# Mutating a minibinder against a NifU domain-containing protein

The target was a NifU domain-containing protein from Desulfobacterales.

Target sequence, possibly a single domain: MENINQLLEGHSQNYREMALQSDQYQPLRDADGYGKRTGQCGDTVEMYLRISNDTIQEVGFQIEGCLNTNACANTLAYMAKGKCMDDAWNLTSSHIIDYLETLPPHENHCADLACGAFYLALKNAQDHKQTPWKKQYQRSVPL

Starting binder sequence: SLLEVMKKRLLKIFLRMSFRRLKKFGEKRGIDFSSLSRDSITAEQLDDLFKKHNISFDEAAEEILTR

Modelled complex:
């Protein structure tokens, strides 16, 4: 029952830290960008972005998935914070995979899922920037 | 101990995160998980249920949390 260390056996330090992070990034109330993506396996990632001066100030997320999905989402959030939106579009699942080092190759779709939700959130934020009057009629999803 | 408290909190969070996978795991094995709630599920409830059906909790947790 208490064999969480067994689940992490053979993984890199980066993976262990990102897989176990459980309360660092949370849904953001009144986020500037929101994206949700569901994978073929039914796992989901929801991304929330707070943006000021075209720079990502905060990243939040919720997932329905596994430890690998959590590790990927945490890694992406870590990399995205502080980036301007133009640079943030350059973040890829390969960056996540390389950082984690020990993500099992058959779980690479978890990185793709996190990136997919992130790109949807970036597009949503970009759309709000271009048409700010629509922000009054679209609400960010709290929780 | 503090370490054990932290482990229980993490496990509860991960079970809630993987609740759909938990339900699917039971569905494949003919186990009725309809009495479980994502918001109130505990590791103890799940362990009791797995014991009743002769399922190793550690092996099930590995499948649910890493697959």
């Amino acid at each position: 029952m208490e064999n969480i260390n067994q689940l992490l056996e053979g993984h890199s330090q980066n993976y262990r830290e990102m897989a176990l992070q459980s309360d660092q990034y949370q849904p953001l109330r009144d986020a500037d960008g929101y994206g949700k993506r569901t994978g073929q396996c039914g796992d989901t990632v929801e991304m929330y972005l707070r943006i000021s001066n075209d720079t990502i100030q905060e990243v939040g997320f919720q997932i329905e998935g596994c430890l690998n999905t959590n590790a990927c989402a945490n890694t992406l959030a870590y990399m995205a914070k502080g980036k301007c939106m133009d640079d943030a579009w350059n973040l890829t699942s390969s960056h996540i995979i390389d950082y984690l080092e020990t993500l099992p190759p058959h779980e690479n779709h978890c990185a793709d899922l996190a990136c997919g939700a992130f790109y949807l959130a970036l597009k949503n934020a970009q759309d709000h920037k271009q048409t700010p009057w629509k922000k009054q009629y679209q609400r960010s999803v709290p929780l | 101990s503090l370490l054990e408290v932290m482990k229980k909190r993490l496990l509860k969070i991960f079970l809630r995160m993987s609740f759909r996978r938990l339900k699917k795991f039971g569905e494949k094995r003919g186990i009725d998980f309809s009495s479980l709630s994502r918001d109130s599920i505990t590791a103890e409830q799940l362990d009791d249920l797995f014991k009743k059906h002769n399922i190793s909790f550690d092996e099930a947790a590995e499948e649910i949390l890493t697959r």

All structures and effects on binding were predicted computationally rather than measured.

## Candidate 1: p.Phe14Tyr

The mutation p.Phe14Tyr, in the binder's first helix, left computed binding about level with the start. Phe14 had rested against target Ile4, Leu20 and Leu67. Tyrosine would bring a hydroxyl to that hydrophobic patch, but the mutant could not be placed reliably, so its contacts were unknown. The starting design remained the running best.

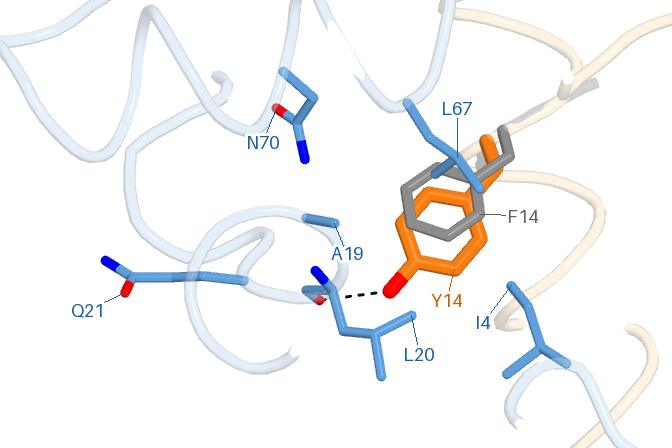
The p.Phe14Tyr site, with the old side chain gray, the new one orange, and target residues including Ile4, Leu20 and Leu67 blue. Here and below, any dashes link polar atoms that lie close in one sampled model; the description keeps to bonds found in a majority of the models.

## Candidate 2: p.Glu62Ile

Computed binding went up with p.Glu62Ile, in the third helix, and the mutation was kept. Glu62 had lain against target Leu7, whereas isoleucine found no consistent partner. Instead, the binder shifted: its Met6 reached target Ile4, its Lys12 formed a salt bridge with target Asp23, and its Ile13 moved from target Ser22 to Leu20. Binder Phe14 left target Leu20 and Leu67. The gain may have come from this reseating.

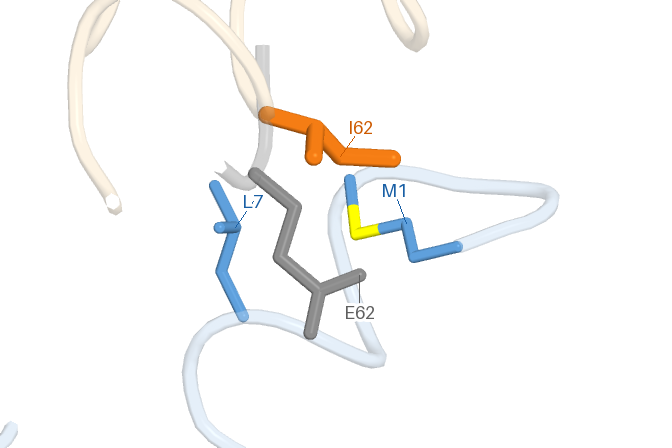
The p.Glu62Ile site with target Met1 and Leu7.

## Candidate 3: p.Asp58His

Also in the third helix, p.Asp58His underperformed the running best in silico and was dropped. Histidine preserved the aspartate's packing against target Glu2 and Asn3 and added hydrogen bonds to the backbone of target Met1 and Asn3. These richer contacts did not explain the decline.

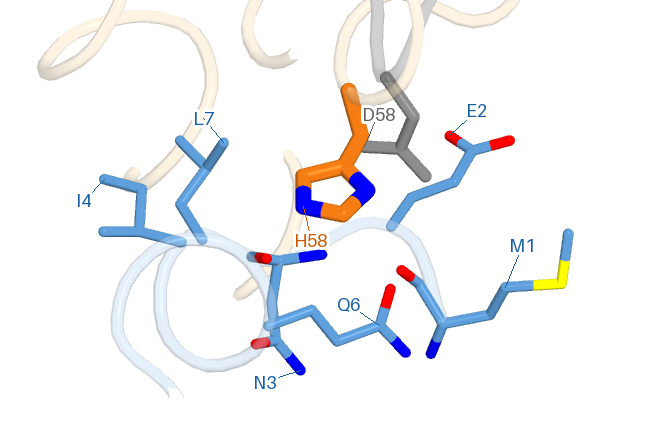
The p.Asp58His mutation beside the target's N-terminal residues, including Met1, Glu2 and Asn3.

## Candidate 4: p.Arg20Gly

With p.Arg20Gly, in the first helix, computed binding went down sharply, and arginine stayed. Arg20 had leaned on target Glu64, and the mutant gave no trustworthy pose for comparison. Glycine removed a positive side chain beside an acidic residue and probably loosened the helix, either of which could have contributed.

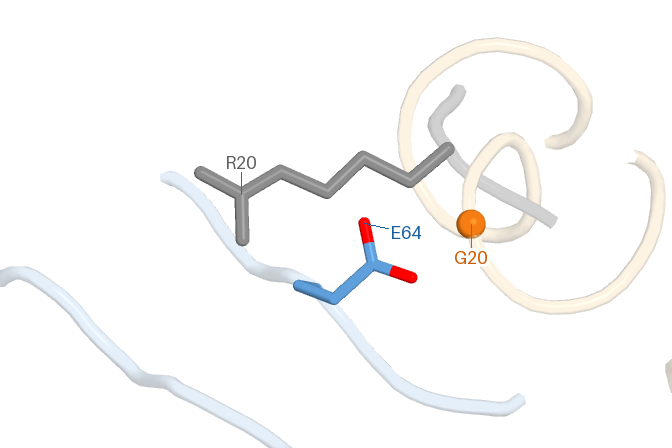
The p.Arg20Gly site with target Glu64.

## Candidate 5: p.Asp58Met

The third-helix mutation p.Asp58Met was expected to hurt binding and was set aside. Methionine still touched target Asn3 but lost Glu2, and binder Leu10 came away from target Ile4. Since histidine had also fared worse, the position seemed to prefer a short or acidic side chain to a larger, mostly neutral one.

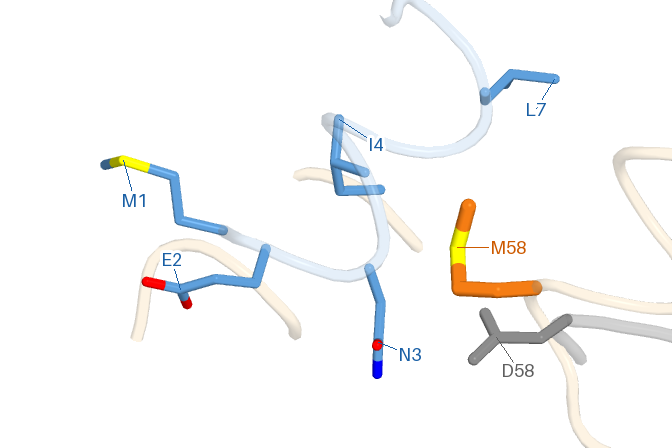
The p.Asp58Met mutation among target residues including Glu2, Asn3 and Ile4.

## Candidate 6: p.Met17Ile

In the first helix, p.Met17Ile outperformed the running best in silico and was carried forward. Like methionine, isoleucine packed against target Ile63 and Asn70 and made a main-chain hydrogen bond with target Gly65. It gave up target Cys66, while binder Arg16 gained contact with target Ser22. A stiffer, beta-branched side chain may have fitted this site more neatly than flexible methionine.

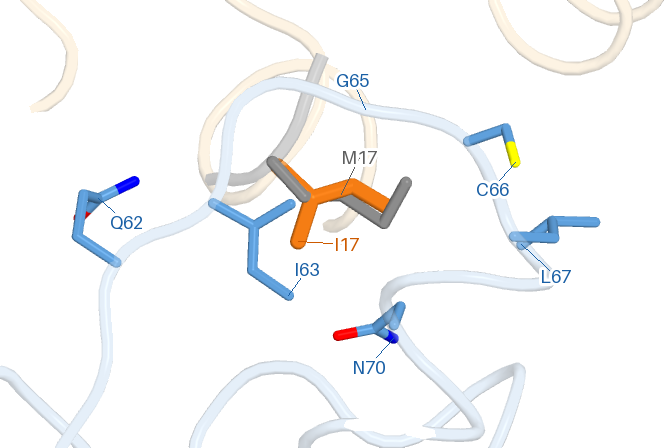
The p.Met17Ile site with target residues including Ile63, Gly65, Cys66 and Asn70.

## Candidate 7: p.Arg16Thr

Computed binding went down with the neighbouring mutation p.Arg16Thr, which was discarded. Arg16 had packed against target Ser22 and Phe61, hydrogen-bonded to the backbone of target Tyr25 and Phe61, and used its own backbone to bond with target Gln62. Threonine only grazed target Ser22 and Ile63, and binder Asp58 lost contact with target Ile4. Threonine was probably too short to span the target's loop and strand as arginine had.

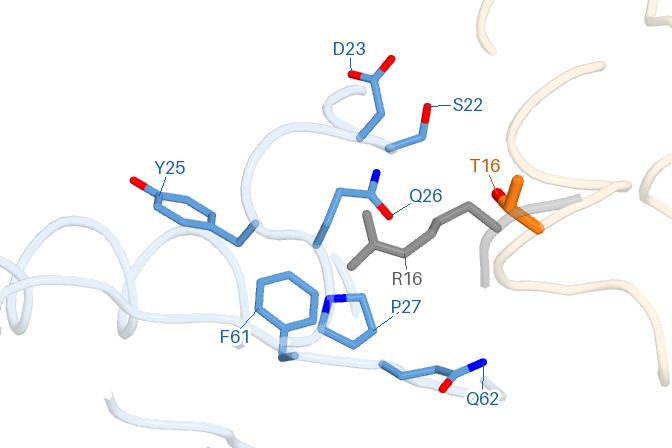
The p.Arg16Thr mutation near target residues including Ser22, Tyr25, Phe61 and Gln62.

## Candidate 8: p.Phe19Asn

The candidate carrying p.Phe19Asn, in the first helix, underperformed in silico and went no further. Both residues hydrogen-bonded to target Glu64 through their backbone, so the differences lay elsewhere. Binder Met6, Lys7 and Arg9 gained contacts with target Asn5, Ile4 and Leu20, respectively. Meanwhile, binder Ile13 lost target Leu67, and binder Arg16 lost its packing against target Ser22 and its bond to target Gln62. The aromatic ring may have helped indirectly by positioning the helix.

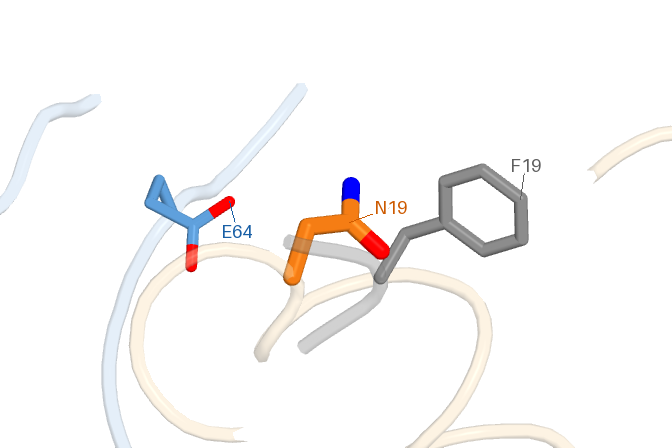
The p.Phe19Asn site with target Glu64.

## Candidate 9: p.Arg38Gln

The loop mutation p.Arg38Gln made little difference to computed binding, and the running best stood. Arginine's salt bridge with target Glu64 disappeared, and glutamine formed no lasting contact in its place. The bridge apparently contributed little, as often happens when water competes for charged groups.

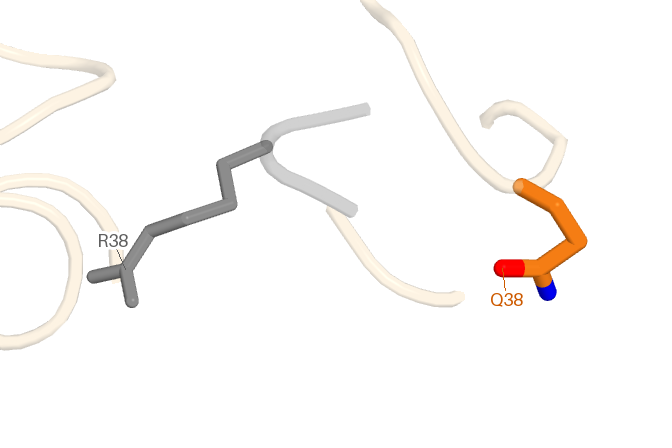
The p.Arg38Gln site, with the previous binder superimposed on the new pose and no target residue near enough to draw.

## Candidate 10: p.Ile17Leu

Back in the first helix, p.Ile17Leu was expected to hurt binding, so isoleucine was retained. Leucine kept the contacts with target Ile63, Gly65 and Asn70 and regained Cys66, while binder Arg16 stopped packing against target Ser22. This was the pattern methionine had shown. All three side chains were hydrophobic, which suggested that isoleucine's advantage lay in its shape, with the branch close to the backbone.

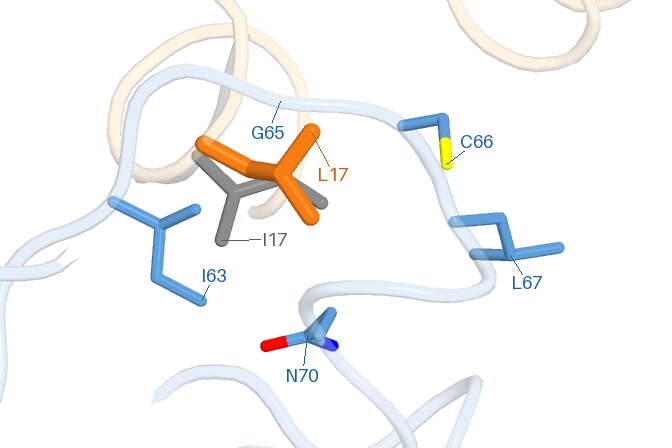
The p.Ile17Leu mutation with target Ile63, Gly65, Cys66, Leu67 and Asn70.

## Candidate 11: p.Lys12Glu and p.Arg16Leu

Together, the first-helix mutations p.Lys12Glu and p.Arg16Leu sent computed binding down, and neither was kept. Lys12 had brushed target Ser22 and Asp23, while glutamate brushed only Ser22. Leu16 packed against that serine but lost arginine's hydrogen bonds and its contact with target Phe61. Binder Ile62 also left target Met1. Losing arginine was a plausible cause, given the threonine result, but a negative charge near target Asp23 could have mattered too.

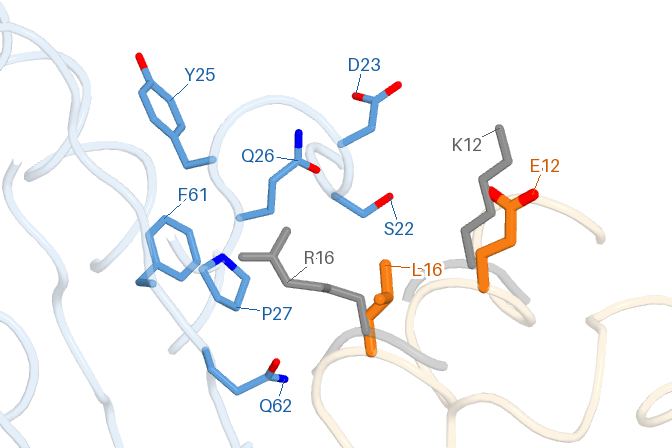
The p.Lys12Glu and p.Arg16Leu sites with target residues including Ser22, Asp23 and Phe61.

## Candidate 12: p.Met6Leu and p.Arg9Ile

Pairing p.Met6Leu with p.Arg9Ile, early in the first helix, produced a candidate that outperformed the running best in silico and replaced it. Leu6 retained methionine's contacts with target Ile4 and Leu8 and added Leu20. Ile9 sat against that same leucine, as arginine had. Binder Arg16 and Ile62 lost their packing against target Ser22 and Met1, respectively. Better nonpolar coverage of target Leu20 may have outweighed those losses, although neither mutation was tested alone.

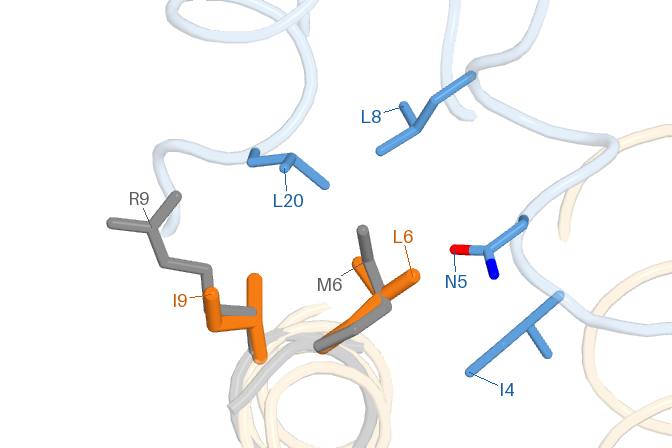
The p.Met6Leu and p.Arg9Ile sites with target Ile4, Asn5, Leu8 and Leu20.

## Candidate 13: p.Leu3Tyr

Near the binder's N-terminus, p.Leu3Tyr was expected to help binding and joined the running best. Leucine had only skimmed target Ile4 and Asn5, whereas tyrosine settled against Ile4. Binder Asp58 also gained a hydrogen bond to that isoleucine's backbone. The broad ring probably covered this edge of the hydrophobic patch more fully.

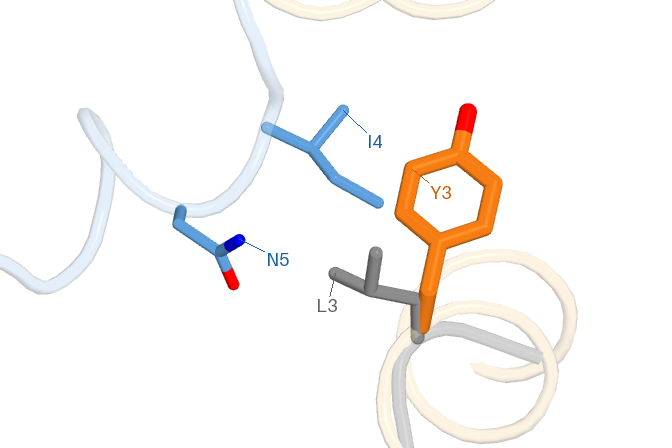
The p.Leu3Tyr mutation beside target Ile4 and Asn5.

## Candidate 14: p.Ile13Leu

Computed binding went up with p.Ile13Leu, in the first helix, and this candidate became the running best. The side chain stayed on target Leu20 but exchanged target Leu67 for Ser22. One turn along, binder Arg16 gained a hydrogen bond to the backbone of target Gln24 and packing against target Phe61. Leucine's shape may have let the helix sit better against the target loop, reversing the preference seen at binder position 17.

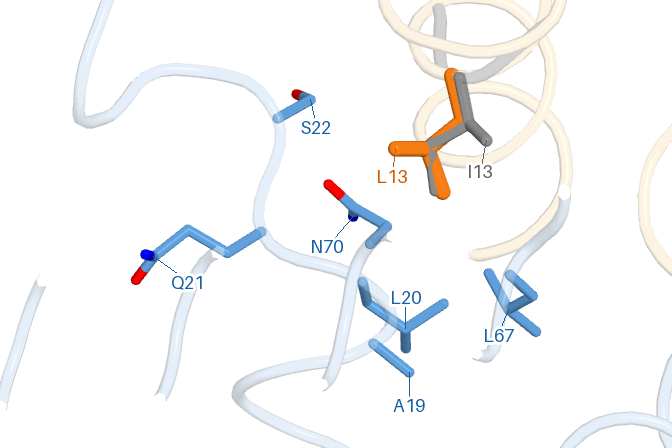
The p.Ile13Leu site with target residues including Leu20, Ser22 and Leu67.

## Candidate 15: p.Arg21Lys

The first-helix mutation p.Arg21Lys roughly matched the running best in silico and was not adopted. Lysine preserved the salt bridge with target Asp43 but lost arginine's packing against target Gly65 and Cys66. Positive charge therefore seemed more relevant here than the extra packing, though no neutral residue was tried.

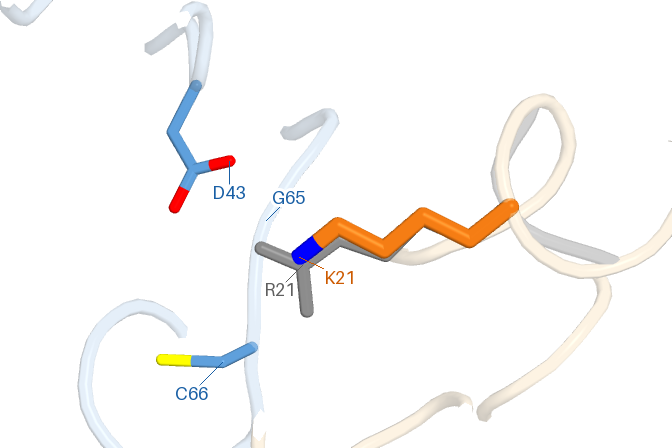
The p.Arg21Lys mutation with target Asp43, Gly65 and Cys66.

## Candidate 16: p.Arg16Lys and p.Ser56Asn

Combining p.Arg16Lys in the first helix with p.Ser56Asn in a loop left computed binding essentially unchanged, and neither was carried forward. Lysine lost arginine's hydrogen bonds to the backbone of target Ser22, Gln24, Tyr25 and Phe61, along with the Phe61 packing. It kept the bond to target Gln62 and added a salt bridge with target Asp23 and a hydrogen bond to target Gln26. Binder residue 56 had no stable target partner in either form, while binder Glu59 picked up target Glu2. Lysine's new polar contacts may have compensated for those lost, but its effect was not isolated.

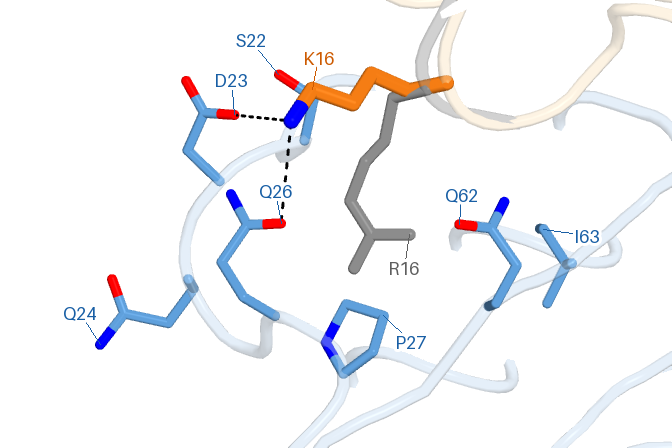
The p.Arg16Lys site with target residues including Ser22, Asp23, Gln24, Gln26 and Gln62.

## The final design and what the predictions favored

The overall best was candidate 14: SLYEVLKKILLKLFLRISFRRLKKFGEKRGIDFSSLSRDSITAEQLDDLFKKHNISFDEAAIEILTR

It carried p.Leu3Tyr, p.Met6Leu, p.Arg9Ile, p.Ile13Leu, p.Met17Ile and p.Glu62Ile. It far outperformed the starting design in silico, and its interface was predicted with confidence.

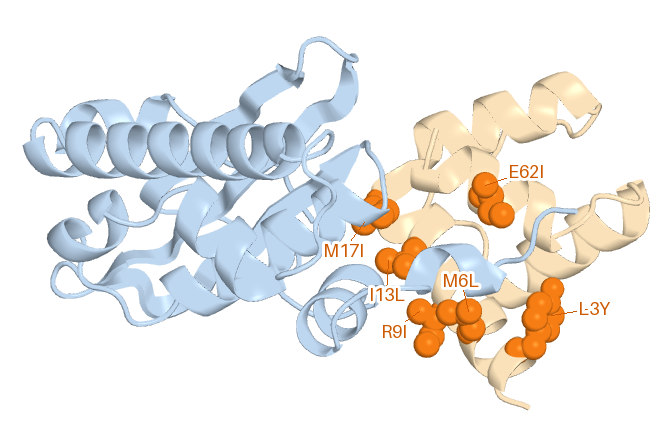
The final complex, with the target pale blue, the binder pale orange and side chains that differ from the start as orange spheres.

The predictions favored a first helix with a hydrophobic face over target Ile4, Leu7, Leu8 and Leu20. Binder Tyr3 supplied an aromatic edge, followed by aliphatic Leu6, Ile9, Leu10 and Leu13. Shape appeared to matter as well as hydrophobicity: leucine was preferred at binder position 13, but isoleucine at 17, against target Ile63 and Asn70.

Further along, the favored interface turned polar. Binder position 16 called for a long, positive hydrogen-bond donor, position 20 for arginine over glycine, and position 21 accepted either arginine or lysine opposite target Asp43. Binder residues 16 to 20 also formed hydrogen bonds along target Gln62, Glu64 and Gly65, mostly through their own backbone. In the third helix, the predictions favored Asp58 beside the target's N-terminus and isoleucine over glutamate at 62, while binder Leu65 made a main-chain bond with target Leu67.

The change to avoid most, by these predictions, was glycine at binder position 20. Also disfavored were threonine at 16, leucine at 16 combined with glutamate at 12, methionine or leucine at 17, asparagine in place of Phe19, and histidine or methionine at 58.